# Design review: an antibody Fv against a *Pyrococcus abyssi* Brix domain protein

Target sequence: MMLITTSHRPTRRTRSFGHDLERVFPNSLYMTRGKKTIQELLMEAYDRGYERLLIINVWKGNPLKMTFIKVHPDDWGYLGYLYLHGVKLQREMGFRGLNPIREDMPLVVTTAKRVGLDHLAFAQVFSELTTGKFVPRGDKSLLSIADKYNTDVLAVIERHPRGIVVNFYRLDVTKERAVGPLINVKIWIMEDGRRWDYKEAFGIKVKPRRKEGEAEEGARKDSH

Starting Fv: VH: QVELVQSGAEVKKPGESLKISCKGSGYSFTDYWIGWVRQAPGKGLEWMGYIYPGDYDTRYSPSFQGQVTISADKSISTAYLQWSSLKASDTAMYYCARHSGQVTPAFDIWGQGTLVTVSS VL: DIALTQPASVSGSPGQSITISCTGTRSDVGGYNYVSWYQQHPGKAPKLMIYEVSNRPSGVSNRFSGSKSGNTASLTISGLQAEDEADYYCSSYTSSSTYVVFGGGTKLTVL

Predicted starting complex, target first:
Amino acid sequence: MMLITTSHRPTRRTRSFGHDLERVFPNSLYMTRGKKTIQELLMEAYDRGYERLLIINVWKGNPLKMTFIKVHPDDWGYLGYLYLHGVKLQREMGFRGLNPIREDMPLVVTTAKRVGLDHLAFAQVFSELTTGKFVPRGDKSLLSIADKYNTDVLAVIERHPRGIVVNFYRLDVTKERAVGPLINVKIWIMEDGRRWDYKEAFGIKVKPRRKEGEAEEGARKDSH
Amino acid sequence: QVELVQSGAEVKKPGESLKISCKGSGYSFTDYWIGWVRQAPGKGLEWMGYIYPGDYDTRYSPSFQGQVTISADKSISTAYLQWSSLKASDTAMYYCARHSGQVTPAFDIWGQGTLVTVSS
Amino acid sequence: DIALTQPASVSGSPGQSITISCTGTRSDVGGYNYVSWYQQHPGKAPKLMIYEVSNRPSGVSNRFSGSKSGNTASLTISGLQAEDEADYYCSSYTSSSTYVVFGGGTKLTVL
């Protein structure tokens, strides 16, 4: 599915997030970045048969950025970017020691049952970025969707007061709740011009203010 | 019978405030978005914004951000559209409409409309 | 506001098929499958005819069909009837800061 790596000199948390993604993206591999260039990473991904290269960037420790690259010998290119409010690791959600998925199964991308148009749009975008299969939720349960598409792994797009959440389920581990990682997206941008920004979505004004209290109310960040 | 019933026609002067209502019945009001759509006389449909009464998540078209307030009271299954100071250009038909999100991601049920006339 | 482009009017005779176009961009009609069509008779509220490009709600005649190619969605009405005379609006999700955009509307005249 994809080769997963980091920017140069990643933090421990960034490496943990990369390993968590390896455990929810079927047939994917986390690789230490080392001194490799983007071109060397693309060659490695192509030689191993991956369709995507995912690079996790550190920005001031947190929040993270995710860069998705199409792998092709003659037609590679950047596909899009997720800028994150933050992540919650599998271990922070109570799950440790999950095995990577080696079976031939798709990642299914769907939504929670009660979402808006921006969540539906992002579910489609996230499926394009990851080569996942977008399945509209409707009134269907996650179990019935998983059974129909022969998978144990679902990415579920959920509502959040100041972002869009991606939450991962592994139904082979538990049917009761998400295993994570949880990804809280604040901005997503596709190279074809499609985009979303939480400030525009929630009407957050970007107006210069000299008084700290008013700016802090409009710019409070969620560290979860 | 799923329906949205809007408050009656309004005749106002520029500078006056106004709050019109949209009451939902026959369905779980908190499970669906309620949108507001403007139609000026002889003109097309314009999306103003929508609200999710379950948690009051509210979104506005850029053209209407800061121009109106969309709100709801889930205890009485009612959504509202409000102006603090009406302009003559606010003369229009205003529809509320239900949006299901994931089952039928479109405006599937419409109110009858509220005609707002603003003139000196 | 950015509106989707529709012809101002179309006409047809009873029994014919007509098509109304709705042209947008990759940021709306071209990029997403959240295109819907509404019928509005004079003095009445709009009625949903098509959602998700091609799906009919319960109670809508199978004479109404929808499709999309590239950045253009189409509403086709087959077996045209007098009661089909109305205004027709397309709508789409948009990746711009406006989450829903309507087309300018098309007046259908049945001759």
């Amino acid at each position: 599915m994809m080769l997963i790596t980091t920017s140069h000199r990643p933090t421990r948390r960034t490496r943990s997030f990369g390993h968590d993604l390896e455990r929810v993206f079927p047939n994917s591999l986390y690789m230490t970045r080392g001194k490799k260039t983007i071109q060397e990473l693309l060659m490695e991904a192509y030689d191993r048969g991956y369709e995507r290269l995912l690079i996790i960037n550190v920005w001031k420790g947190n929040p993270l950025k995710m860069t998705f690259i199409k792998v092709h010998p003659d037609d590679w290119g950047y596909l899009g970017y997720l800028y994150l409010h933050g992540v919650k690791l599998q271990r922070e959600m109570g799950f440790r020691g999950l095995n990577p998925i080696r079976e031939d199964m798709p990642l299914v991308v769907t939504t929670a049952k009660r979402v808006g148009l921006d969540h539906l749009a992002f579910a489609q975008v996230f499926s394009e970025l990851t080569t996942g299969k977008f399945v509209p939720r409707g009134d269907k349960s996650l179990l019935s969707i998983a059974d129909k598409y022969n998978t144990d792994v679902l990415a579920v797009i959920e509502r959040h007061p100041r972002g869009i959440v991606v939450n991962f389920y592994r139904l082979d581990v538990t049917k009761e709740r998400a295993v994570g990682p949880l990804i809280n997206v604040k901005i997503w941008i596709m190279e074809d011009g499609r985009r979303w920004d939480y400030k525009e979505a929630f009407g957050i004004k970007v107006k210069p203010r000299r008084k700290e209290g008013e700016a802090e109310e409009g710019a409070r960040k969620d560290s979860h | 019978q799923v329906e949205l019933v809007q408050s009656g026609a309004e005749v106002k002067k520029p500078g006056e405030s106004l709050k019109i209502s949209c009451k939902g019945s026959g369905y779980s009001f908190t499970d669906y978005w309620i949108g507001w759509v403007r139609q000026a006389p002889g003109k097309g449909l314009e999306w103003m914004g929508y609200i999710y009464p379950g948690d009051y998540d509210t979104r506005y078209s850029p053209s209407f951000q800061g121009q109106v307030t969309i709100s709801a009271d889930k205890s009485i299954s009612t959504a509202y559209l409000q102006w603090s100071s009406l302009k003559a250009s606010d003369t229009a038909m205003y529809y509320c409409a239900r949006h299901s999100g994931q089952v039928t991601p479109a405006f599937d049920i419409w109110g009858q409309g509220t005609l707002v006339t603003v003139s000196s | 506001d950015i509106a989707l482009t529709q012809p101002a009017s179309v006409s047809g005779s009873p029994g014919q098929s007509i098509t109304i176009s709705c042209t947008g961009t990759r940021s709306d009609v071209g990029g997403y499958n959240y295109v819907s069509w509404y019928q509005q008779h004079p003095g009445k509220a709009p009625k949903l005819m098509i959602y998700e490009v091609s799906n009919r709600p319960s109670g809508v005649s199978n004479r109404f069909s929808g499709s999309k190619s590239g950045n253009t969605a189409s509403l086709t009405i087959s077996g045209l009837q007098a009661e089909d005379e109305a205004d027709y609006y397309c709508s789409s999700y948009t990746s711009s800061s406006t989450y829903v955009v309507f087309g300018g509307g098309t007046k259908l005249t049945v001759l």

The target was a probable Brix domain-containing ribosomal biogenesis protein. In the starting complex, the heavy chain faced the target's K113–G116 loop, G138 and R159, while the light chain covered much of the stretch from D192 to A201. Both met the helix bearing L117, D118 and L120.

All structures were modeled, so every effect on binding described here is a prediction and was not measured. Numbering runs sequentially along each chain, without an antibody scheme. Each variant was built on the baseline, the best design up to that point, and compared with it.

## The heavy chain at R159 and the K113–G116 loop

Variant 1 made the heavy-chain replacement D57E, lengthening a side chain that formed a salt bridge with target R159. It matched the baseline in silico and was not kept. Glutamate formed the same bridge, suggesting that either acid could reach the arginine.

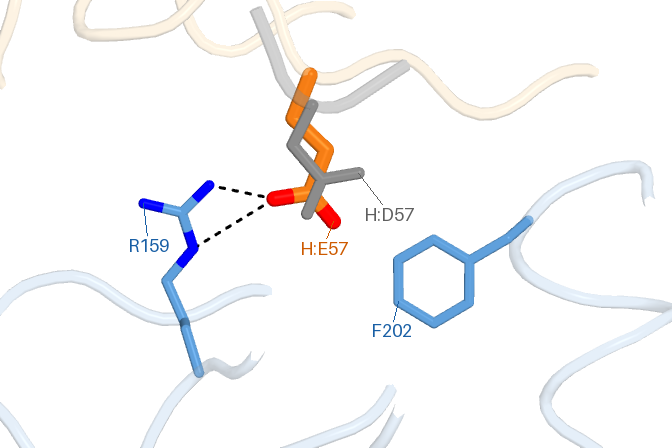
Heavy-chain D57E beside target R159 and F202, with the old side chain in gray, the new one in orange and target residues in blue. These views use one predicted model apiece and draw its polar contacts as dashes; some don't hold up in repeat predictions, and the text doesn't count them.

Heavy-chain Q102 lay against target K113 and hydrogen-bonded to its backbone. Its replacement in variant 2, Q102Y, slightly outperformed the baseline in silico and was carried forward. Tyrosine rested against target K113, R114 and G138 and made a backbone-to-backbone hydrogen bond with G138, while heavy-chain Y52 gained contact with target R114. The broader contact may have offset the lost bond to K113.

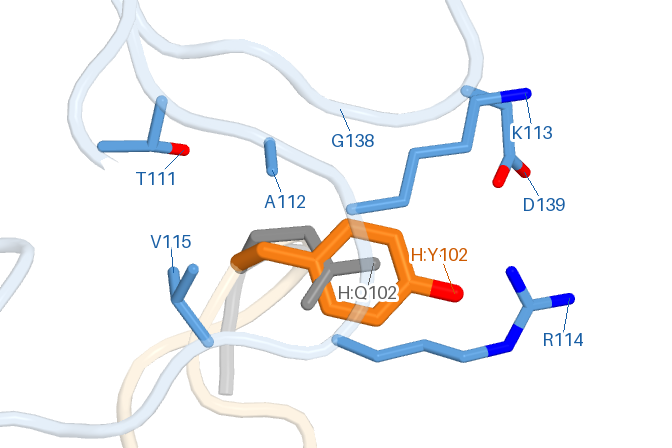
Heavy-chain Q102Y with target K113, R114 and G138.

Variant 3 combined heavy-chain S100E and Y102L. The serine had only grazed target V115, whereas the tyrosine spanned K113, R114 and G138. In silico the pair underperformed, and it was dropped. E100 found no stable partner and L102 retained only target G138, although light-chain S96 gained contacts across the site. Reduced loop coverage or an unpaired charge could have been responsible, but neither replacement was tested alone.

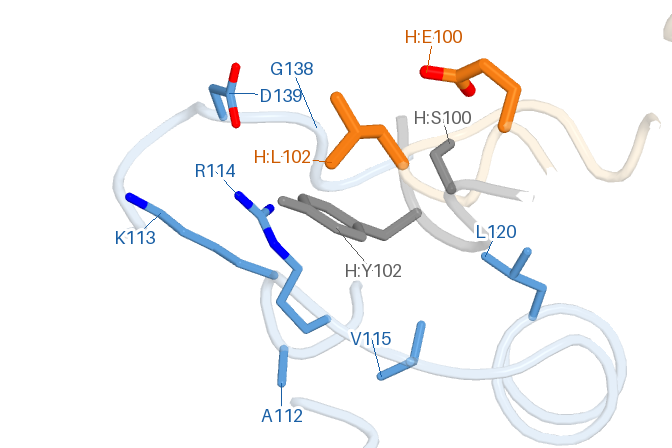
Heavy-chain S100E and Y102L near target K113, R114, V115 and G138.

## Polar contacts around the rim

In variant 4, heavy-chain Y102Q removed the same ring, and light-chain S27K replaced a serine that brushed target G193 and R194. The computed result was about level, leaving the baseline unchanged. Q102 hydrogen-bonded to target R114 and the K113 backbone, and K27 leaned on target G193. These contacts may have made up for those of the tyrosine.

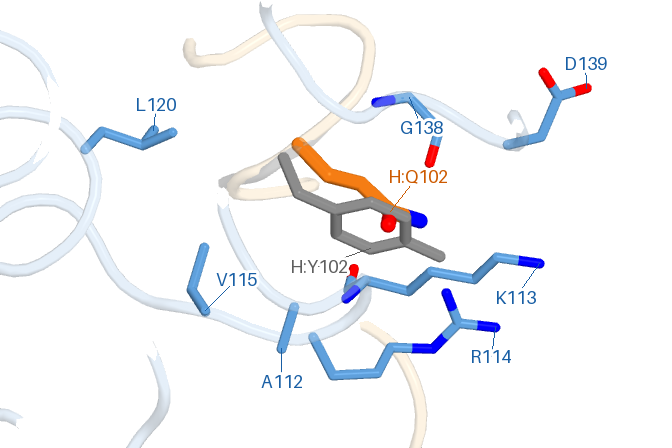
Heavy-chain Y102Q with target K113, R114 and G138.

Variant 5, heavy-chain D57Q, neutralized one of the acids paired with target R159. It performed on a par with the baseline in silico and was set aside. The salt bridge gave way to a hydrogen bond with the target H160 backbone, and heavy-chain Y52 bonded to R159. The charge at position 57 appeared dispensable, perhaps because heavy-chain D55 also engaged that arginine.

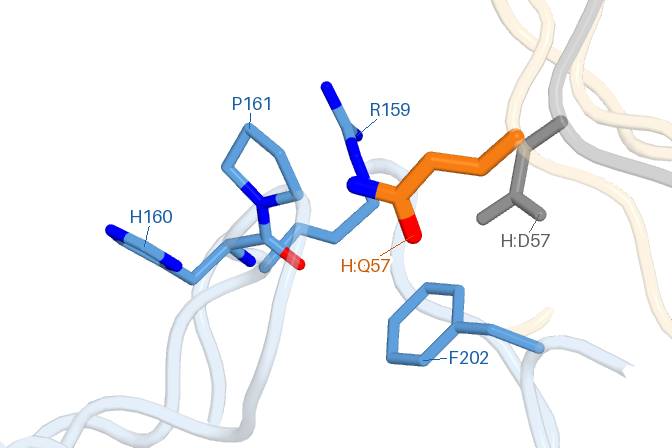
Heavy-chain D57Q near target R159, H160 and P161.

Variant 6 joined heavy-chain Y102E to light-chain S96H and Y99L. Y102 had covered target K113, R114 and G138, S96 had no regular partner, and Y99 sat against target D118 and A201. The prediction hardly moved, and none was retained. E102 touched target K113, R114 and L120 and bonded to the R114 and V115 backbones. H96 made only faint contact, and L99 kept D118 but lost A201. Gains and losses may have canceled.

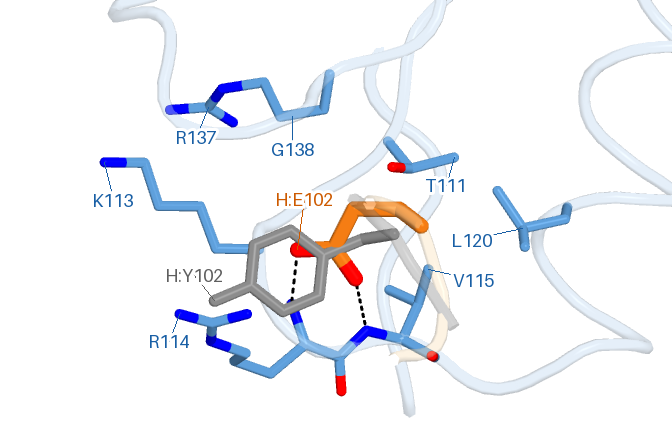
Heavy-chain Y102E among target K113, R114, V115 and L120.

Variant 7 introduced heavy-chain G54D, at a glycine with no lasting target contact, alongside heavy-chain Y102Q at the K113 loop and light-chain S27K near target G193. The trio outperformed the baseline in silico and took its place. K27 met G193, Q102 made only glancing contacts, and D54 had no consistent partner. Because the other two replacements had been neutral together in variant 4, the comparison pointed to G54D. Direct contacts did not explain the gain, though longer-range attraction to target R114 and R159 was plausible.

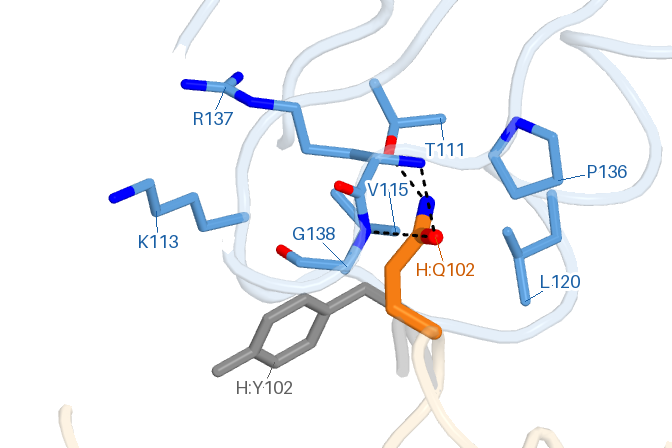
Heavy-chain Y102Q with target K113, L120, R137 and G138.

## CDR-L3 at R194 and E200

Light-chain S95G, variant 8, removed a side chain that rested on target R194. No clear difference emerged in silico, so serine stayed. Glycine merely skimmed target R195, while heavy-chain Q102 gained bonds to the target K113 and R114 backbones. The serine contact seemed to matter little in this setting.

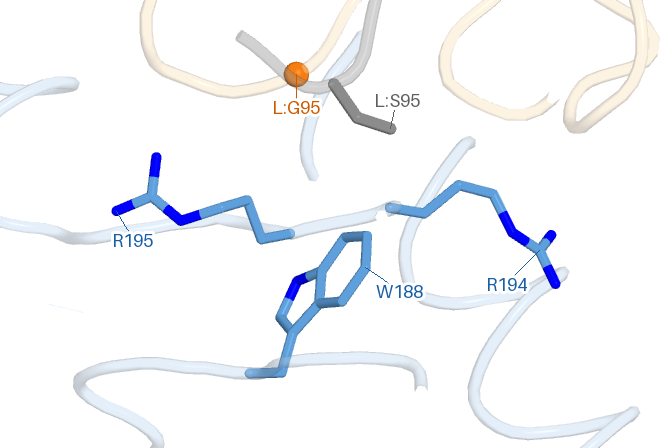
Light-chain S95G near target W188, R194 and R195.

Variant 9 carried light-chain S97N, enlarging a residue in contact with target E200. It underperformed in silico and was discarded. Asparagine scarcely reached E200, and heavy-chain W33 and Y50 lost their bonds to the target V115 and L117 backbones, although heavy-chain D54 formed a salt bridge with target R114. The larger amide may have shifted how the whole Fv sat.

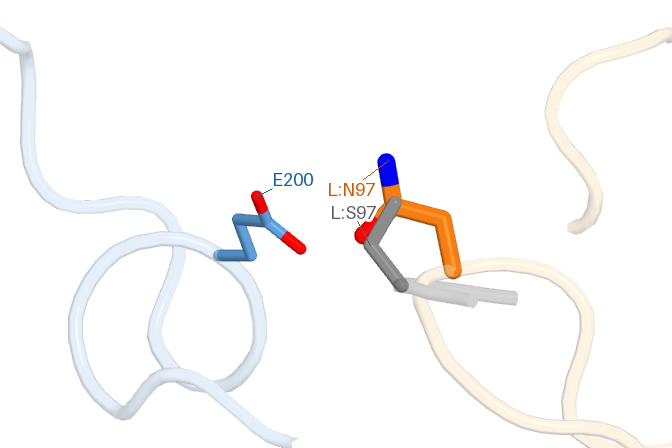
Light-chain S97N beside target E200.

## The V115–L120 patch and its flanks

Heavy-chain G101 had only marginal contact with target V115 and L120. With G101I, variant 10 outperformed in silico and became the baseline. Isoleucine nestled against target V115, G116, L117 and L120, and heavy-chain T30 and Y52 gained hydrogen bonds to target R114. Burying this nonpolar patch under a branched hydrocarbon probably outweighed the losses, which included the bond from light-chain Y34 to the target L120 backbone.

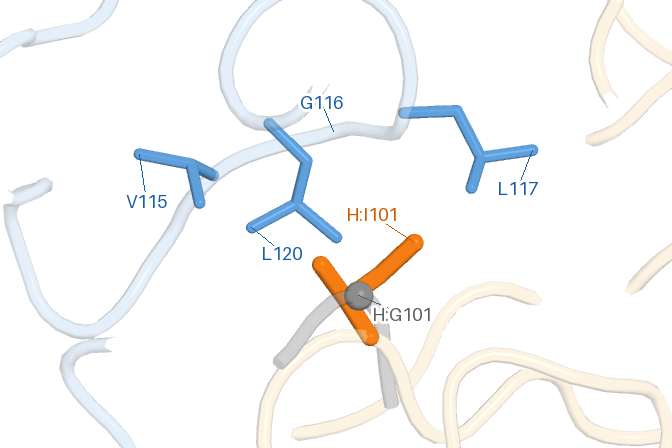
Heavy-chain G101I with target V115, G116, L117 and L120.

Variant 11 paired light-chain S95G and Y99F. The serine had touched target R194, and the tyrosine had lain against D118 and A201 while hydrogen-bonding to D118 and W196. The pair roughly tied with the baseline in silico and was not adopted. F99 preserved the ring contacts without the hydrogen bonds, and G95 only brushed target R195. Heavy-chain D31 also lost its salt bridge to target R114. The tie could have reflected either two neutral changes or opposing ones.

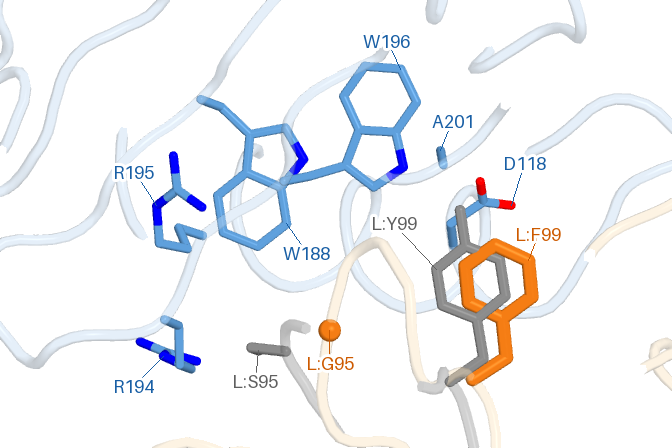
Light-chain S95G and Y99F near target D118, R194, W196 and A201.

Variant 12 made light-chain Y99F alone, deleting the hydroxyl that bonded to target D118 and W196. This outperformed the baseline in silico and was carried forward. The ring still met D118 and A201, and no other contacts changed, so the contacts offered no direct explanation. The hydroxyl's bonds may not have repaid the cost of removing it from water. Comparison with variant 11 suggested that S95G had erased the benefit.

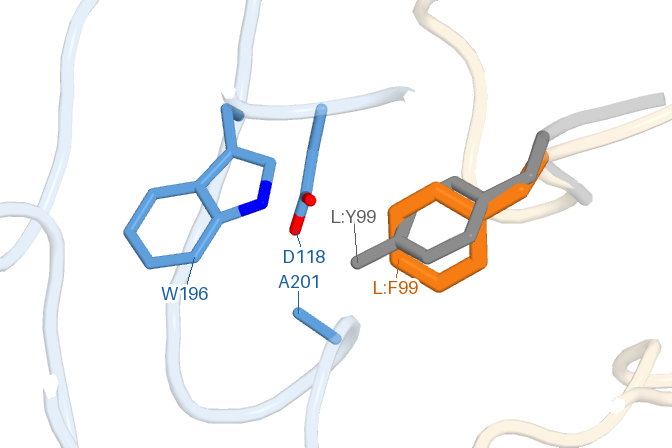
Light-chain Y99F with target D118, W196 and A201.

In variant 13, heavy-chain D31W replaced an acid bridged to target R114, and light-chain K27T shortened a residue touching target G193. Predicted performance was essentially unchanged, and the baseline stood. Tryptophan lay along target K113 and R114, and threonine kept the G193 contact. Light-chain R26 lost its bridge to target D192, while light-chain S96 gained contacts with target W196, D197 and E200. The new interactions may have balanced the lost charge pairs.

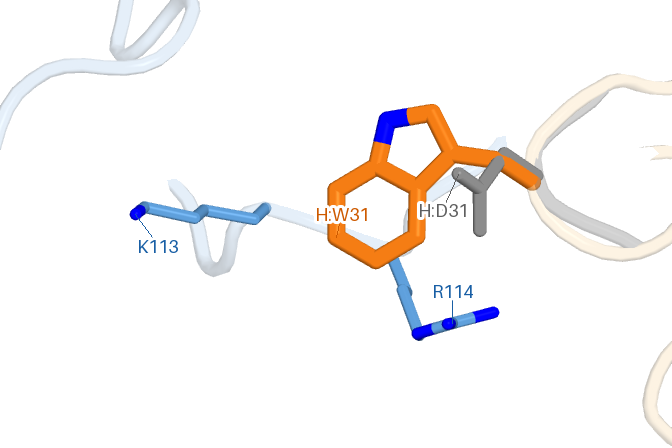
Heavy-chain D31W beside target K113 and R114.

Variant 14, heavy-chain H99V, replaced a histidine that abutted target L117. It underperformed by a wide margin in silico and was rejected. Valine still touched L117, but heavy-chain D31 lost its bridge to target R114, and heavy-chain Q102 exchanged bonds to target T111 and A112 for one to G138. Histidine may have supported the shape of CDR-H3 in a way that a small, branched side chain could not.

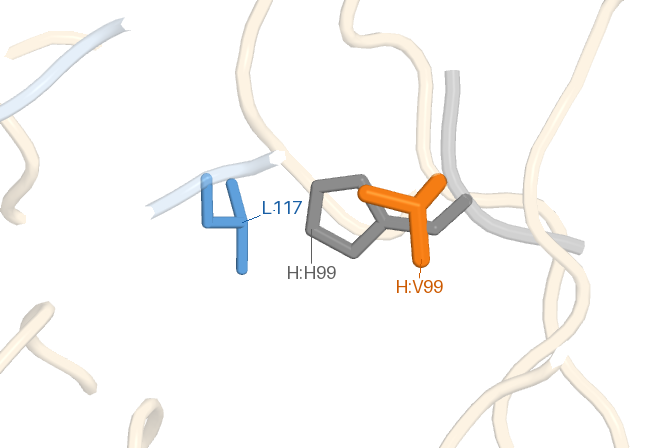
Heavy-chain H99V beside target L117.

## The interface as a whole

Variant 12 was the best design and far outperformed the starting Fv in silico, with a confidently predicted interface. It carried heavy-chain G54D and G101I and light-chain S27K and Y99F. Heavy-chain position 102 had returned to glutamine, and in this model heavy-chain D54 formed a salt bridge with target R114.

Final Fv: VH: QVELVQSGAEVKKPGESLKISCKGSGYSFTDYWIGWVRQAPGKGLEWMGYIYPDDYDTRYSPSFQGQVTISADKSISTAYLQWSSLKASDTAMYYCARHSIQVTPAFDIWGQGTLVTVSS VL: DIALTQPASVSGSPGQSITISCTGTRKDVGGYNYVSWYQQHPGKAPKLMIYEVSNRPSGVSNRFSGSKSGNTASLTISGLQAEDEADYYCSSYTSSSTFVVFGGGTKLTVL

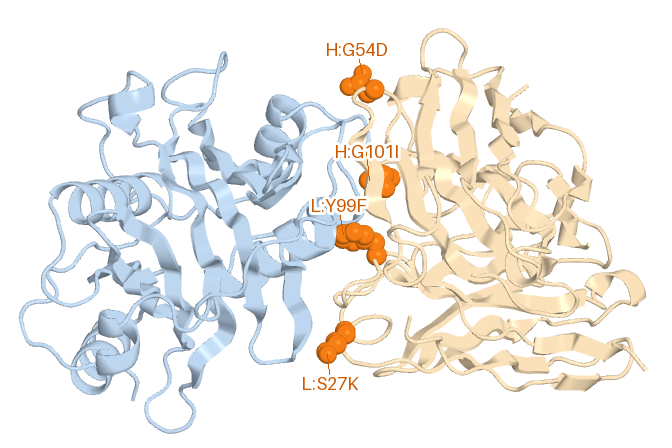
The final complex, with the target in pale blue, the binder in pale orange and side chains that differ from the start as orange spheres.

The predictions favored a largely nonpolar center: isoleucine at heavy-chain 101 over target V115, L117 and L120, and phenylalanine at light-chain 99 against target D118 and A201. Heavy-chain W33 and Y50 and light-chain Y32, Y34 and Y93 supplied further aromatic contacts but were never varied. At the rim, the models favored an acid at heavy-chain 54, near basic target R114. Heavy-chain 57 accepted an acid or an amide, and heavy-chain 102 accommodated glutamine or tyrosine.

The predictions also favored keeping heavy-chain H99, the small light-chain S97 and, alongside F99, light-chain S95. They argued against light-chain S97N, the heavy-chain S100E and Y102L pair and, most strongly, heavy-chain H99V.